Nanobody mutations at the surface of a Nocardioides XRE family regulator

The surface covered by the nanobody combined a helix near the target's N-terminus with a loop from further along the chain, and offered exposed hydrophobic side chains alongside small polar ones and open backbone groups. The target was an XRE family transcriptional regulator from Nocardioides, possibly a single domain of it.

Target sequence: MATPEHVLMSDAIFLSMSGEGRRLRERADVSVPEVAAAAGTDVLTLLRWETGQVLPSGSQSMDWARVVHVLRCREPASHDALDGSCPCS

Starting nanobody (VHH), 119 residues: QVQLVESGGGLVQAGGSLRLSCAASGITSSITNEGWYRQAPGKERELVAGIHIGNGYTYYADSVKGRFTISRDNAKNTVYLQMNSLKPEDTAVYYCAAYRDTGGYERYWGQGTQVTVSS

Predicted structure:
Amino acid sequence: MATPEHVLMSDAIFLSMSGEGRRLRERADVSVPEVAAAAGTDVLTLLRWETGQVLPSGSQSMDWARVVHVLRCREPASHDALDGSCPCS
Amino acid sequence: QVQLVESGGGLVQAGGSLRLSCAASGITSSITNEGWYRQAPGKERELVAGIHIGNGYTYYADSVKGRFTISRDNAKNTVYLQMNSLKPEDTAVYYCAAYRDTGGYERYWGQGTQVTVSS
Repeated sequence: MATPEHVLMSDAIFLSMSGEGRRLRERADVSVPEVAAAAGTDVLTLLRWETGQVLPSGSQSMDWARVVHVLRCREPASHDALDGSCPCS
Repeated sequence: QVQLVESGGGLVQAGGSLRLSCAASGITSSITNEGWYRQAPGKERELVAGIHIGNGYTYYADSVKGRFTISRDNAKNTVYLQMNSLKPEDTAVYYCAAYRDTGGYERYWGQGTQVTVSS
């Protein structure tokens, strides 16, 4: 069952605001360039999203929202940490 | 420019309640998200609660879930943090933040308001 896009976007925005987007990537041991490529964006934009200096918006940021959703769903203990569904298991 | 002014902080006993307010003025029509952060001495500032203005979705840090509630009065451009069942570990300076969509989102901070919870 796929998570609706508006939920994915809201989750990404709060991962940005909290700084948890960066911590999630670091815990998954994935590099900044790898996530930037998967999200279809450049390294500088990704770093700004991860620190909350710039919030994700628009269709390009939807790809990042899906990337972080996948990374979050791979973590066994983190399914309960955000409001919203995590249907990955 | 956006100016954010927090109020409602103070000294309260453990188990008590406080309600923080953050009034936004200036160019407020482009604010898309607001949040309450806190910073205890020697610690980094952390997001406690957030709200997306357009859809009303909220976020809470695990440490405050069930005790804190964020809400917004859109007519007054004011965001609130209702803090119940306060604990000494909630002691911090609480900051309001707002994000404007100006083609490259800008984050604005208020001056902060001290919350002190005594045992």

Nothing here was measured: the structures were predicted, and every statement about binding was inferred from them. Residues are numbered sequentially along each chain, without an antibody numbering scheme.

In the starting model, the binder's Tyr57 and Tyr59 in CDR2 lay along the target's N-terminal region and helix. Framework residues Tyr37 and Leu47 met the helix around target Met17, while Asn33 in CDR1 and Tyr99, Tyr105 and Arg107 in CDR3 reached the target loop. Each round mutated the best design so far, called the working design, and was compared with it.

Round 1 combined p.Tyr99Leu and p.Tyr105Arg in CDR3 and came out far behind in the prediction. Tyr99 had rested against target Met17 and Leu55, and Tyr105 against Leu55. The variant had no reliable pose, so its contacts could not be read. Removing both rings may have stripped the cover from this hydrophobic patch, but the mutations could not be judged separately. The starting sequence remained the working design.

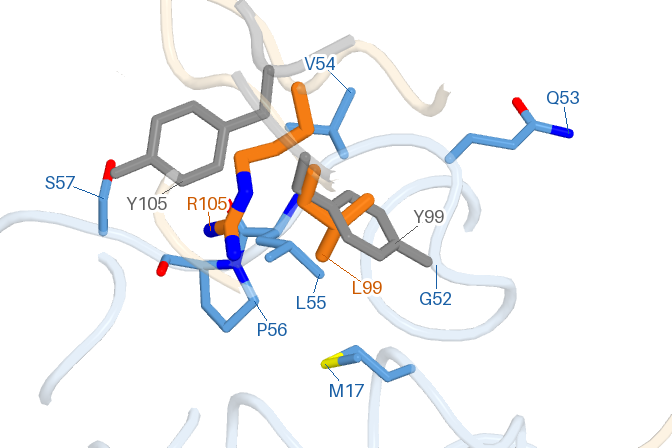
Mutations p.Tyr99Leu and p.Tyr105Arg are laid onto the earlier pose near target Met17 and Leu55, with old side chains in gray, new ones in orange and target residues in blue. Only one of the repeated predictions is pictured each time, with dashes for its possible hydrogen bonds; the discussion ignores those that don't recur across predictions.

In round 2, p.His52Ser and p.Tyr57Asn in CDR2 were together expected to enhance affinity greatly. His52 had grazed target Ile13 and Phe14, whereas serine only brushed Phe14. Tyr57 had lain against target His6, Val7 and Ser10, hydrogen bonding to His6; asparagine instead formed a hydrogen bond with Ser10. Elsewhere, binder Tyr99 gained contact with target Gly52, and binder Asn33 left Met17. Smaller polar side chains may have let CDR2 settle more comfortably against the helix, although neither mutation could take the credit alone. Both entered the working design.

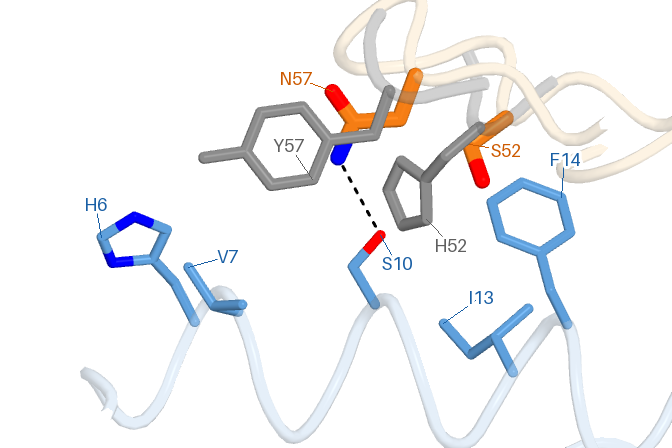
Mutations p.His52Ser and p.Tyr57Asn are shown with target His6, Val7, Ser10, Ile13 and Phe14.

Round 3 introduced p.Tyr59Trp in CDR2, which was predicted to be helpful. Tyrosine had contacted target Phe14, and tryptophan kept that contact while extending to Ser18, one helical turn away. The broader indole ring probably covered more of the helix face while remaining a good aromatic partner for phenylalanine. Trp59 was carried forward.

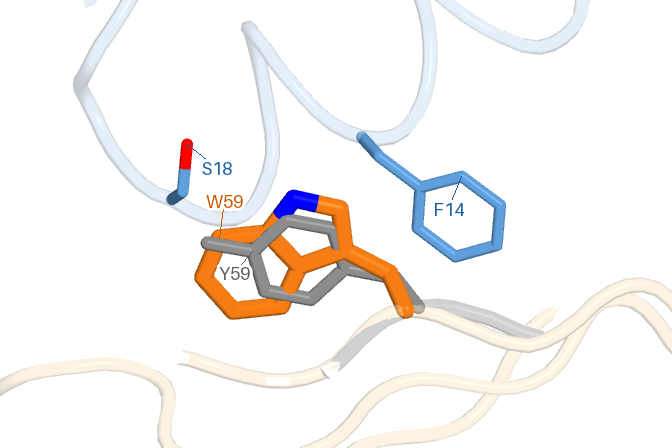
Mutation p.Tyr59Trp is shown beside target Phe14 and Ser18.

The CDR1 mutation p.Glu34Met, in round 4, was predicted to be harmless but no improvement. Both side chains made only glancing contact with target Met17, although neighboring binder Asn33 regained its packing there. Exchanging a charge for a flexible hydrophobic chain apparently mattered little at such a marginal contact. Glu34 stayed.

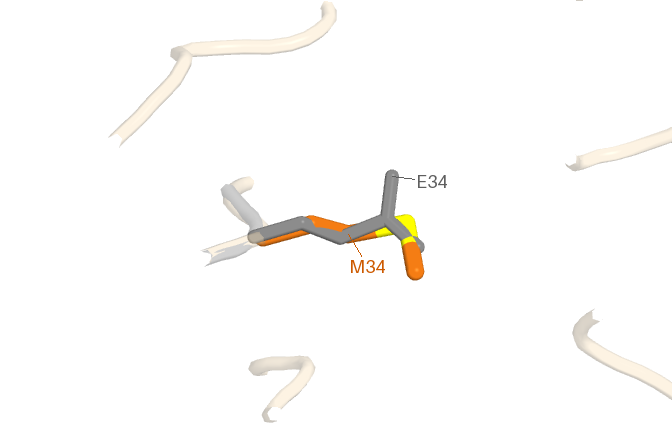
Mutation p.Glu34Met is shown with no target residue close enough to be drawn.

Round 5 tested p.Thr102Tyr in CDR3, and it was expected to reduce affinity. Neither threonine nor tyrosine held a consistent contact with the target, so the contacts did not explain the loss. An effect on the shape of CDR3 was possible. Thr102 was kept.

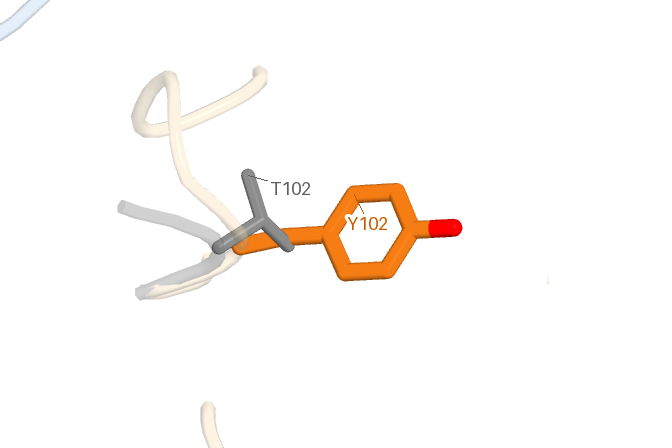
Mutation p.Thr102Tyr is shown without any target residue in drawing range.

Round 6 paired p.Gly50Ile in CDR2 with p.Tyr99Met in CDR3, a combination predicted to be very harmful. Gly50 had sat at the fringe of target Phe14 and Met17. Tyr99 had spanned target Met17, Gly52 and Leu55 and hydrogen bonded to the Gly52 backbone. The variant could not be placed with confidence. Isoleucine may have crowded the helix, and methionine has no hydroxyl to offer the loop, so either could have contributed. Neither was adopted.

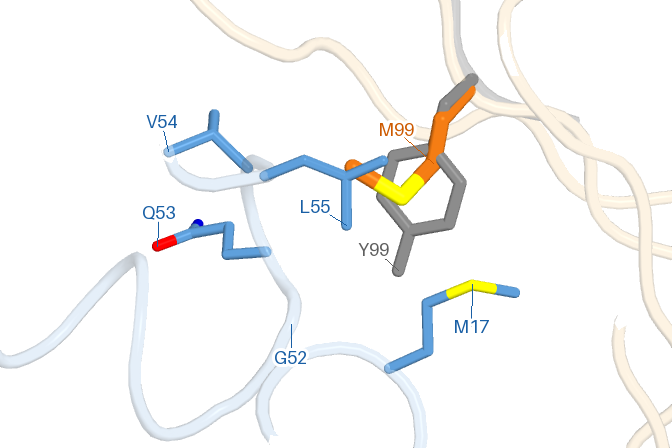
Mutation p.Tyr99Met is overlaid on the earlier pose near target Met17, Gly52 and Leu55.

With p.Trp59Tyr in CDR2 and p.Glu106Arg in CDR3, round 7 fell far behind in the prediction. Trp59 had covered target Phe14 and Ser18, Glu106 had lightly touched target Gln53, and no dependable pose remained. The reversion undid the gain of round 3, but Tyr59 had supported a bound model before. This suggested that the charge reversal at position 106 added damage of its own. The working design was unchanged.

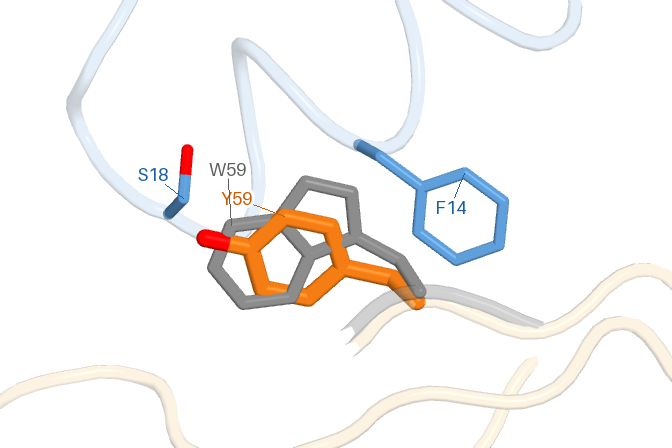
Mutation p.Trp59Tyr is placed on the earlier pose beside target Phe14 and Ser18.

In round 8, p.Gly104Ser in CDR3 came out about level in the prediction. Glycine had skimmed target Val54, and serine skimmed both Val54 and Leu55. Binder Arg107 also gained packing against target Gly52 and a backbone-to-backbone hydrogen bond with Gln53. There seemed to be room for a small side chain here, but the added contacts brought no clear benefit, and Gly104 was retained.

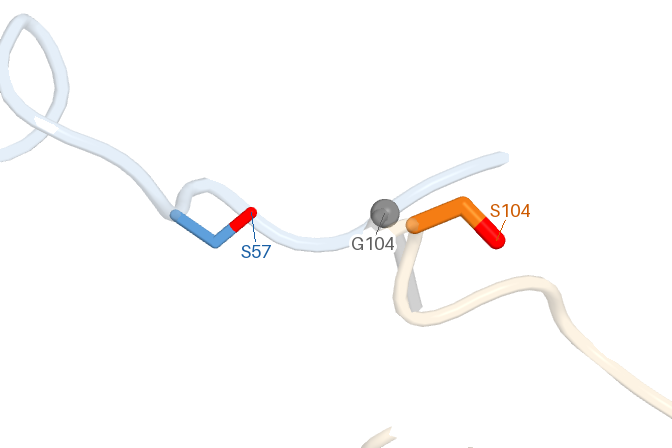
Mutation p.Gly104Ser is shown near target Ser57.

Round 9 brought together p.Ser52Tyr in CDR2 and p.Tyr99Gln in CDR3, and the pair was expected to reduce affinity sharply. The nanobody adopted a different pose. Tyr52 lay against target Met17 and Ser18, where serine had only brushed Phe14. Gln99 hydrogen bonded to target Asp11, abandoning the tyrosine's contacts with Met17, Gly52 and Leu55. Added bulk at one site and a missing ring at the other may each have disfavored the original arrangement. Both mutations were dropped.

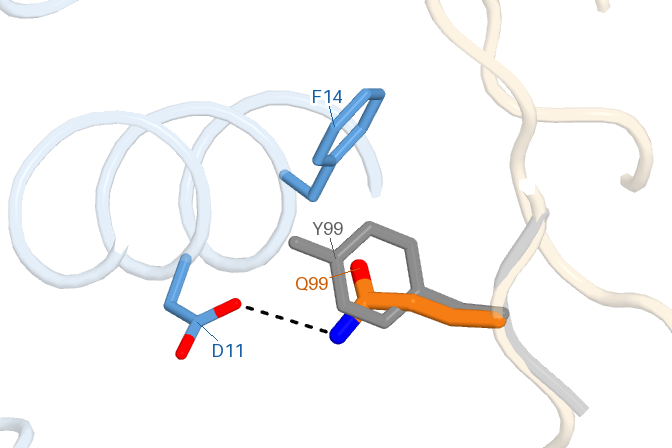
Mutation p.Tyr99Gln is shown near target Asp11 and Phe14, with the old binder laid onto the new pose.

On its own, p.Arg107Thr in CDR3 was predicted to be severely harmful in round 10. Arginine had hydrogen bonded to the backbone of target Gly52, and with threonine the model found no convincing pose. A long side chain rich in hydrogen bond donors suits an exposed backbone carbonyl, and threonine was probably too short to substitute. Arg107 stayed.

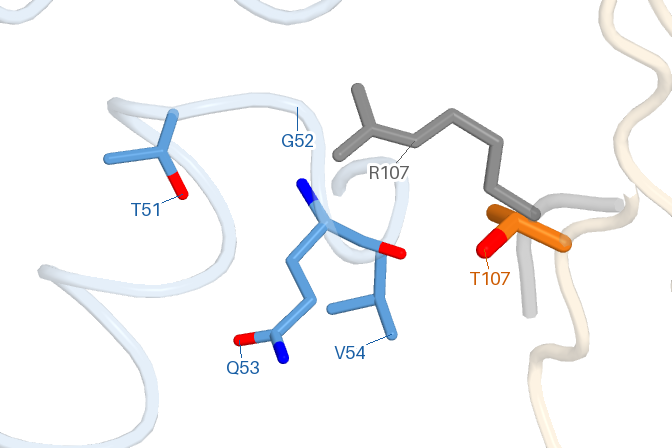
Mutation p.Arg107Thr is overlaid on the earlier pose beside target Thr51, Gly52, Gln53 and Val54.

Round 11 made p.Gly50Tyr in CDR2 and p.Tyr99Val in CDR3, and came out a long way behind in the prediction. Tyr50 pressed against target Phe14 and Met17, which glycine had merely approached. Val99 kept Met17 and Leu55 but lost Gly52. The pose shifted, bringing binder Trp59 to target Glu20 and binder Tyr105 to Met9 and Ile13. However, binder Asn33 left Leu55, and the hydrogen bonds from binder Tyr37 to the Met17 backbone and from Asn57 to Ser10 disappeared. The new packing apparently could not repay these losses, and the variant was set aside.

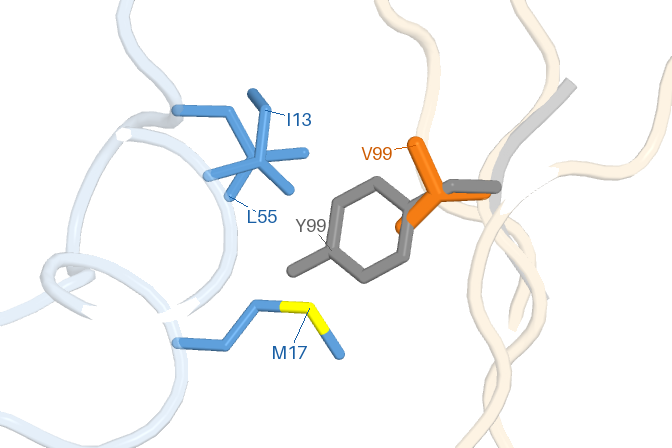
Mutation p.Tyr99Val is shown with target Ile13, Met17 and Leu55, with the old binder superposed on the new pose.

For round 12, p.Glu34Tyr in CDR1 and p.Gly50Asn in CDR2 were jointly expected to reduce affinity greatly. Both original residues had made slight contact with target Met17, and Gly50 also with Phe14. The variant's placement was too uncertain to interpret. Extra bulk close to the helix was a plausible cause, though it could not be assigned to either position. Neither mutation was kept.

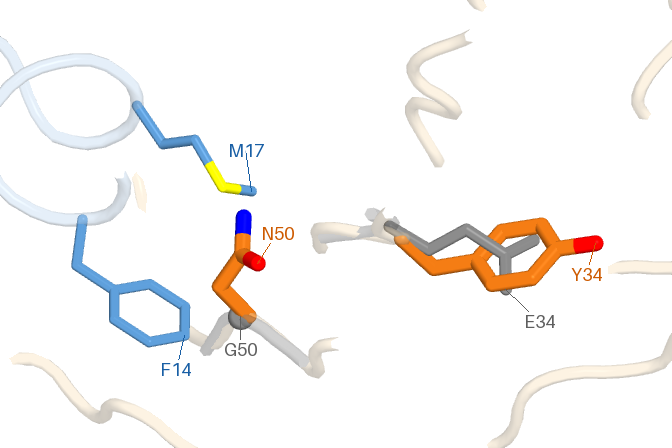
Mutations p.Glu34Tyr and p.Gly50Asn are laid onto the earlier pose near target Phe14 and Met17.

Round 13 combined p.Glu34Val in CDR1 with p.Arg107Leu in CDR3 and was predicted to be strongly harmful. Position 34 traded a faint contact with target Met17 for one with Phe14. Leu107 settled against target Leu55, without arginine's hydrogen bond to Gly52. As the pose shifted, binder Asn33 moved from Leu55 to Ser10 and Ile13, and binder Tyr37 and Asn57 lost their hydrogen bonds to the helix. This fitted a need for a long donor at position 107, although Val34 may have contributed. The working design stood.

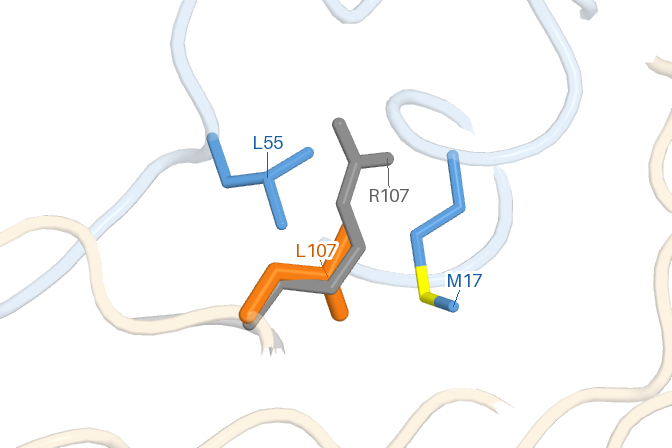
Mutation p.Arg107Leu is shown near target Met17 and Leu55, with the old binder laid onto the new pose.

The CDR2 mutations p.Asn57Tyr and p.Trp59Leu left round 14 far behind in the prediction. Tyr57 leaned on target His6 and Ser10 but lacked asparagine's hydrogen bond to Ser10. Leu59 still met target Phe14 but fell short of Ser18. Both changes ran against the direction of rounds 2 and 3, and either the lost polar contact or the smaller hydrophobic surface could have mattered. Asn57 and Trp59 remained.

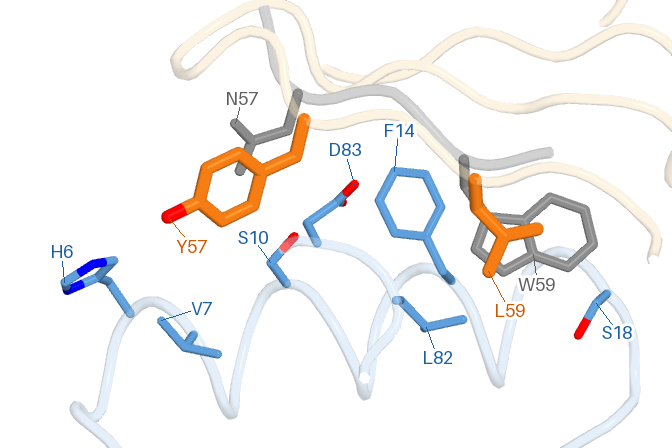
Mutations p.Asn57Tyr and p.Trp59Leu are shown with target His6, Val7, Ser10, Phe14 and Ser18.

Round 15 tried p.Tyr99Ile alone in CDR3, and a large reduction in affinity was expected. Isoleucine retained target Met17 and Leu55 and added Ile13, but lost both the packing and the hydrogen bond at Gly52. The pose slid much as in round 13, with binder Asn33 moving to Ser10 and Ile13 and the Tyr37 and Asn57 hydrogen bonds breaking. Hydrophobicity alone thus appeared insufficient: tyrosine probably held the pose by covering the patch with its ring while reaching the loop backbone with its hydroxyl. Tyr99 was retained.

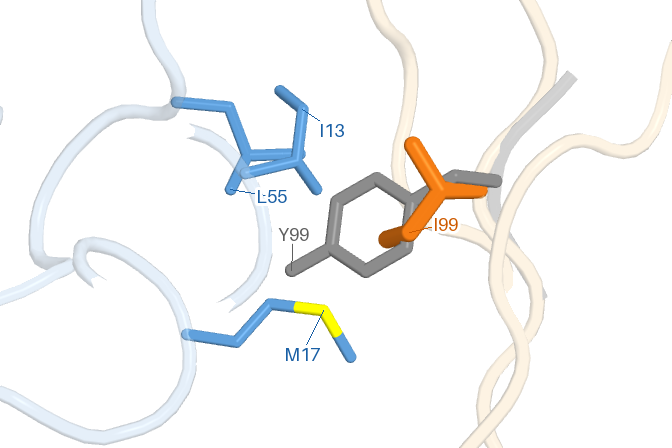
Mutation p.Tyr99Ile is shown beside target Ile13, Met17 and Leu55, with the old binder superposed on the new pose.

In round 16, p.Tyr105Lys in CDR3 was predicted to be harmless, with no clear gain. Like tyrosine, lysine lay against target Leu55 and Ser57, and its backbone formed a hydrogen bond with that of Leu55. Binder Arg107 gained the same Gly52 and Gln53 contacts as in round 8. Lysine's long hydrocarbon stem apparently stood in for the ring. The mutation was not carried forward.

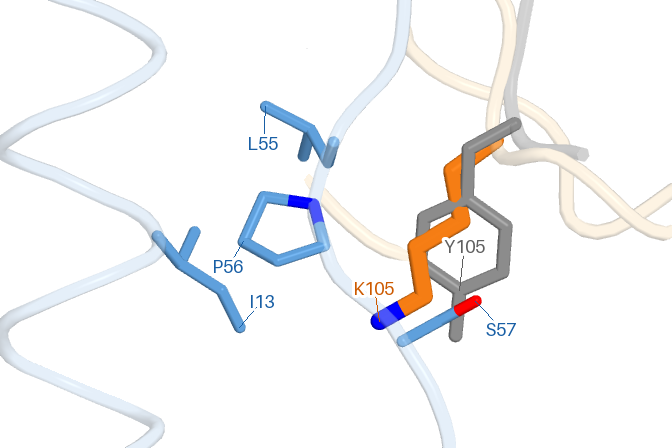
Mutation p.Tyr105Lys is shown with target Ile13, Leu55, Pro56 and Ser57.

Round 17 made p.Tyr105Met at the same CDR3 position and was expected to leave affinity about unchanged. Methionine kept the contact with target Leu55 and exchanged Ser57 for Val54. Together with lysine, it suggested that this site needed no aromatic ring, and that Tyr99 was the likelier source of the loss in round 1, although arginine at 105 was never tested alone. Tyr105 stayed.

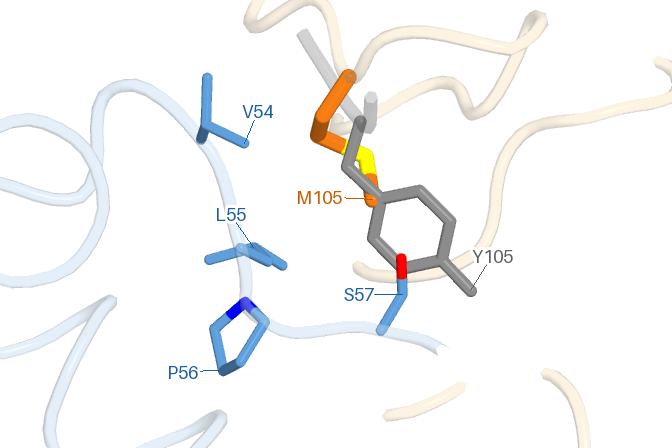
Mutation p.Tyr105Met is shown along target Val54, Leu55, Pro56 and Ser57.

Round 18 joined p.Gly50Pro and p.Thr58Val in CDR2, which were predicted to be very harmful together. Gly50 had bordered target Phe14 and Met17, Thr58 had grazed Phe14, and the variant yielded no trustworthy pose. Proline restricts the backbone and removes an amide donor, so it may have distorted this strand, but a role for valine could not be excluded. Both were discarded.

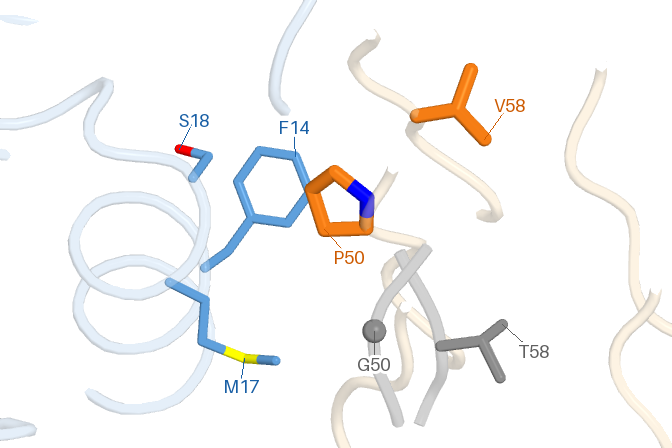
Mutations p.Gly50Pro and p.Thr58Val are overlaid on the earlier pose near target Phe14, Met17 and Ser18.

The best design overall was the one from round 3, carrying p.His52Ser, p.Tyr57Asn and p.Tyr59Trp. It came out far ahead of the starting nanobody in the prediction, and its interface was modelled with confidence.

Final sequence: QVQLVESGGGLVQAGGSLRLSCAASGITSSITNEGWYRQAPGKERELVAGISIGNGNTWYADSVKGRFTISRDNAKNTVYLQMNSLKPEDTAVYYCAAYRDTGGYERYWGQGTQVTVSS

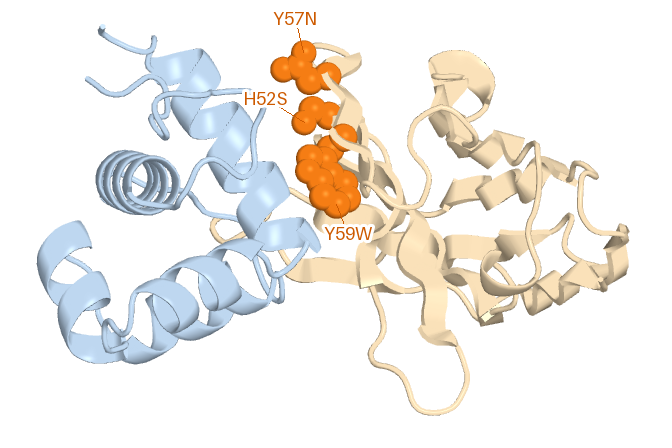
The whole final complex is shown with the target in pale blue, the binder in pale orange and the side chains that differ from the start as orange spheres.

Against this target, the predictions favored a binder that held the helix and the loop at once. On the helix, they favored a broad aromatic, Trp59, over target Phe14 and Ser18, and the small polar pair Ser52 and Asn57, with the asparagine hydrogen bonding to target Ser10. Framework Tyr37 bonded to the Met17 backbone and Leu47 covered Met17 and Ser18, though neither was varied. At the loop, the predictions favored Tyr99 bridging target Met17 and Leu55, with both Tyr99 and Arg107 hydrogen bonding to the Gly52 backbone. Binder Asn33 and Tyr105 added cover for Leu55, and position 105 also accepted the long chains of lysine or methionine. Met34 and Ser104 were tolerated without gain.

The predictions argued most directly against an aliphatic replacement for Tyr99 and a short side chain in place of Arg107, and less strongly against tyrosine at 102. They also disfavored arginine at 106 and every variant that replaced Gly50, although these changes always came with a second mutation. Above all, they discouraged trading the hydrogen bonds that appeared to fix the pose for additional hydrophobic contact.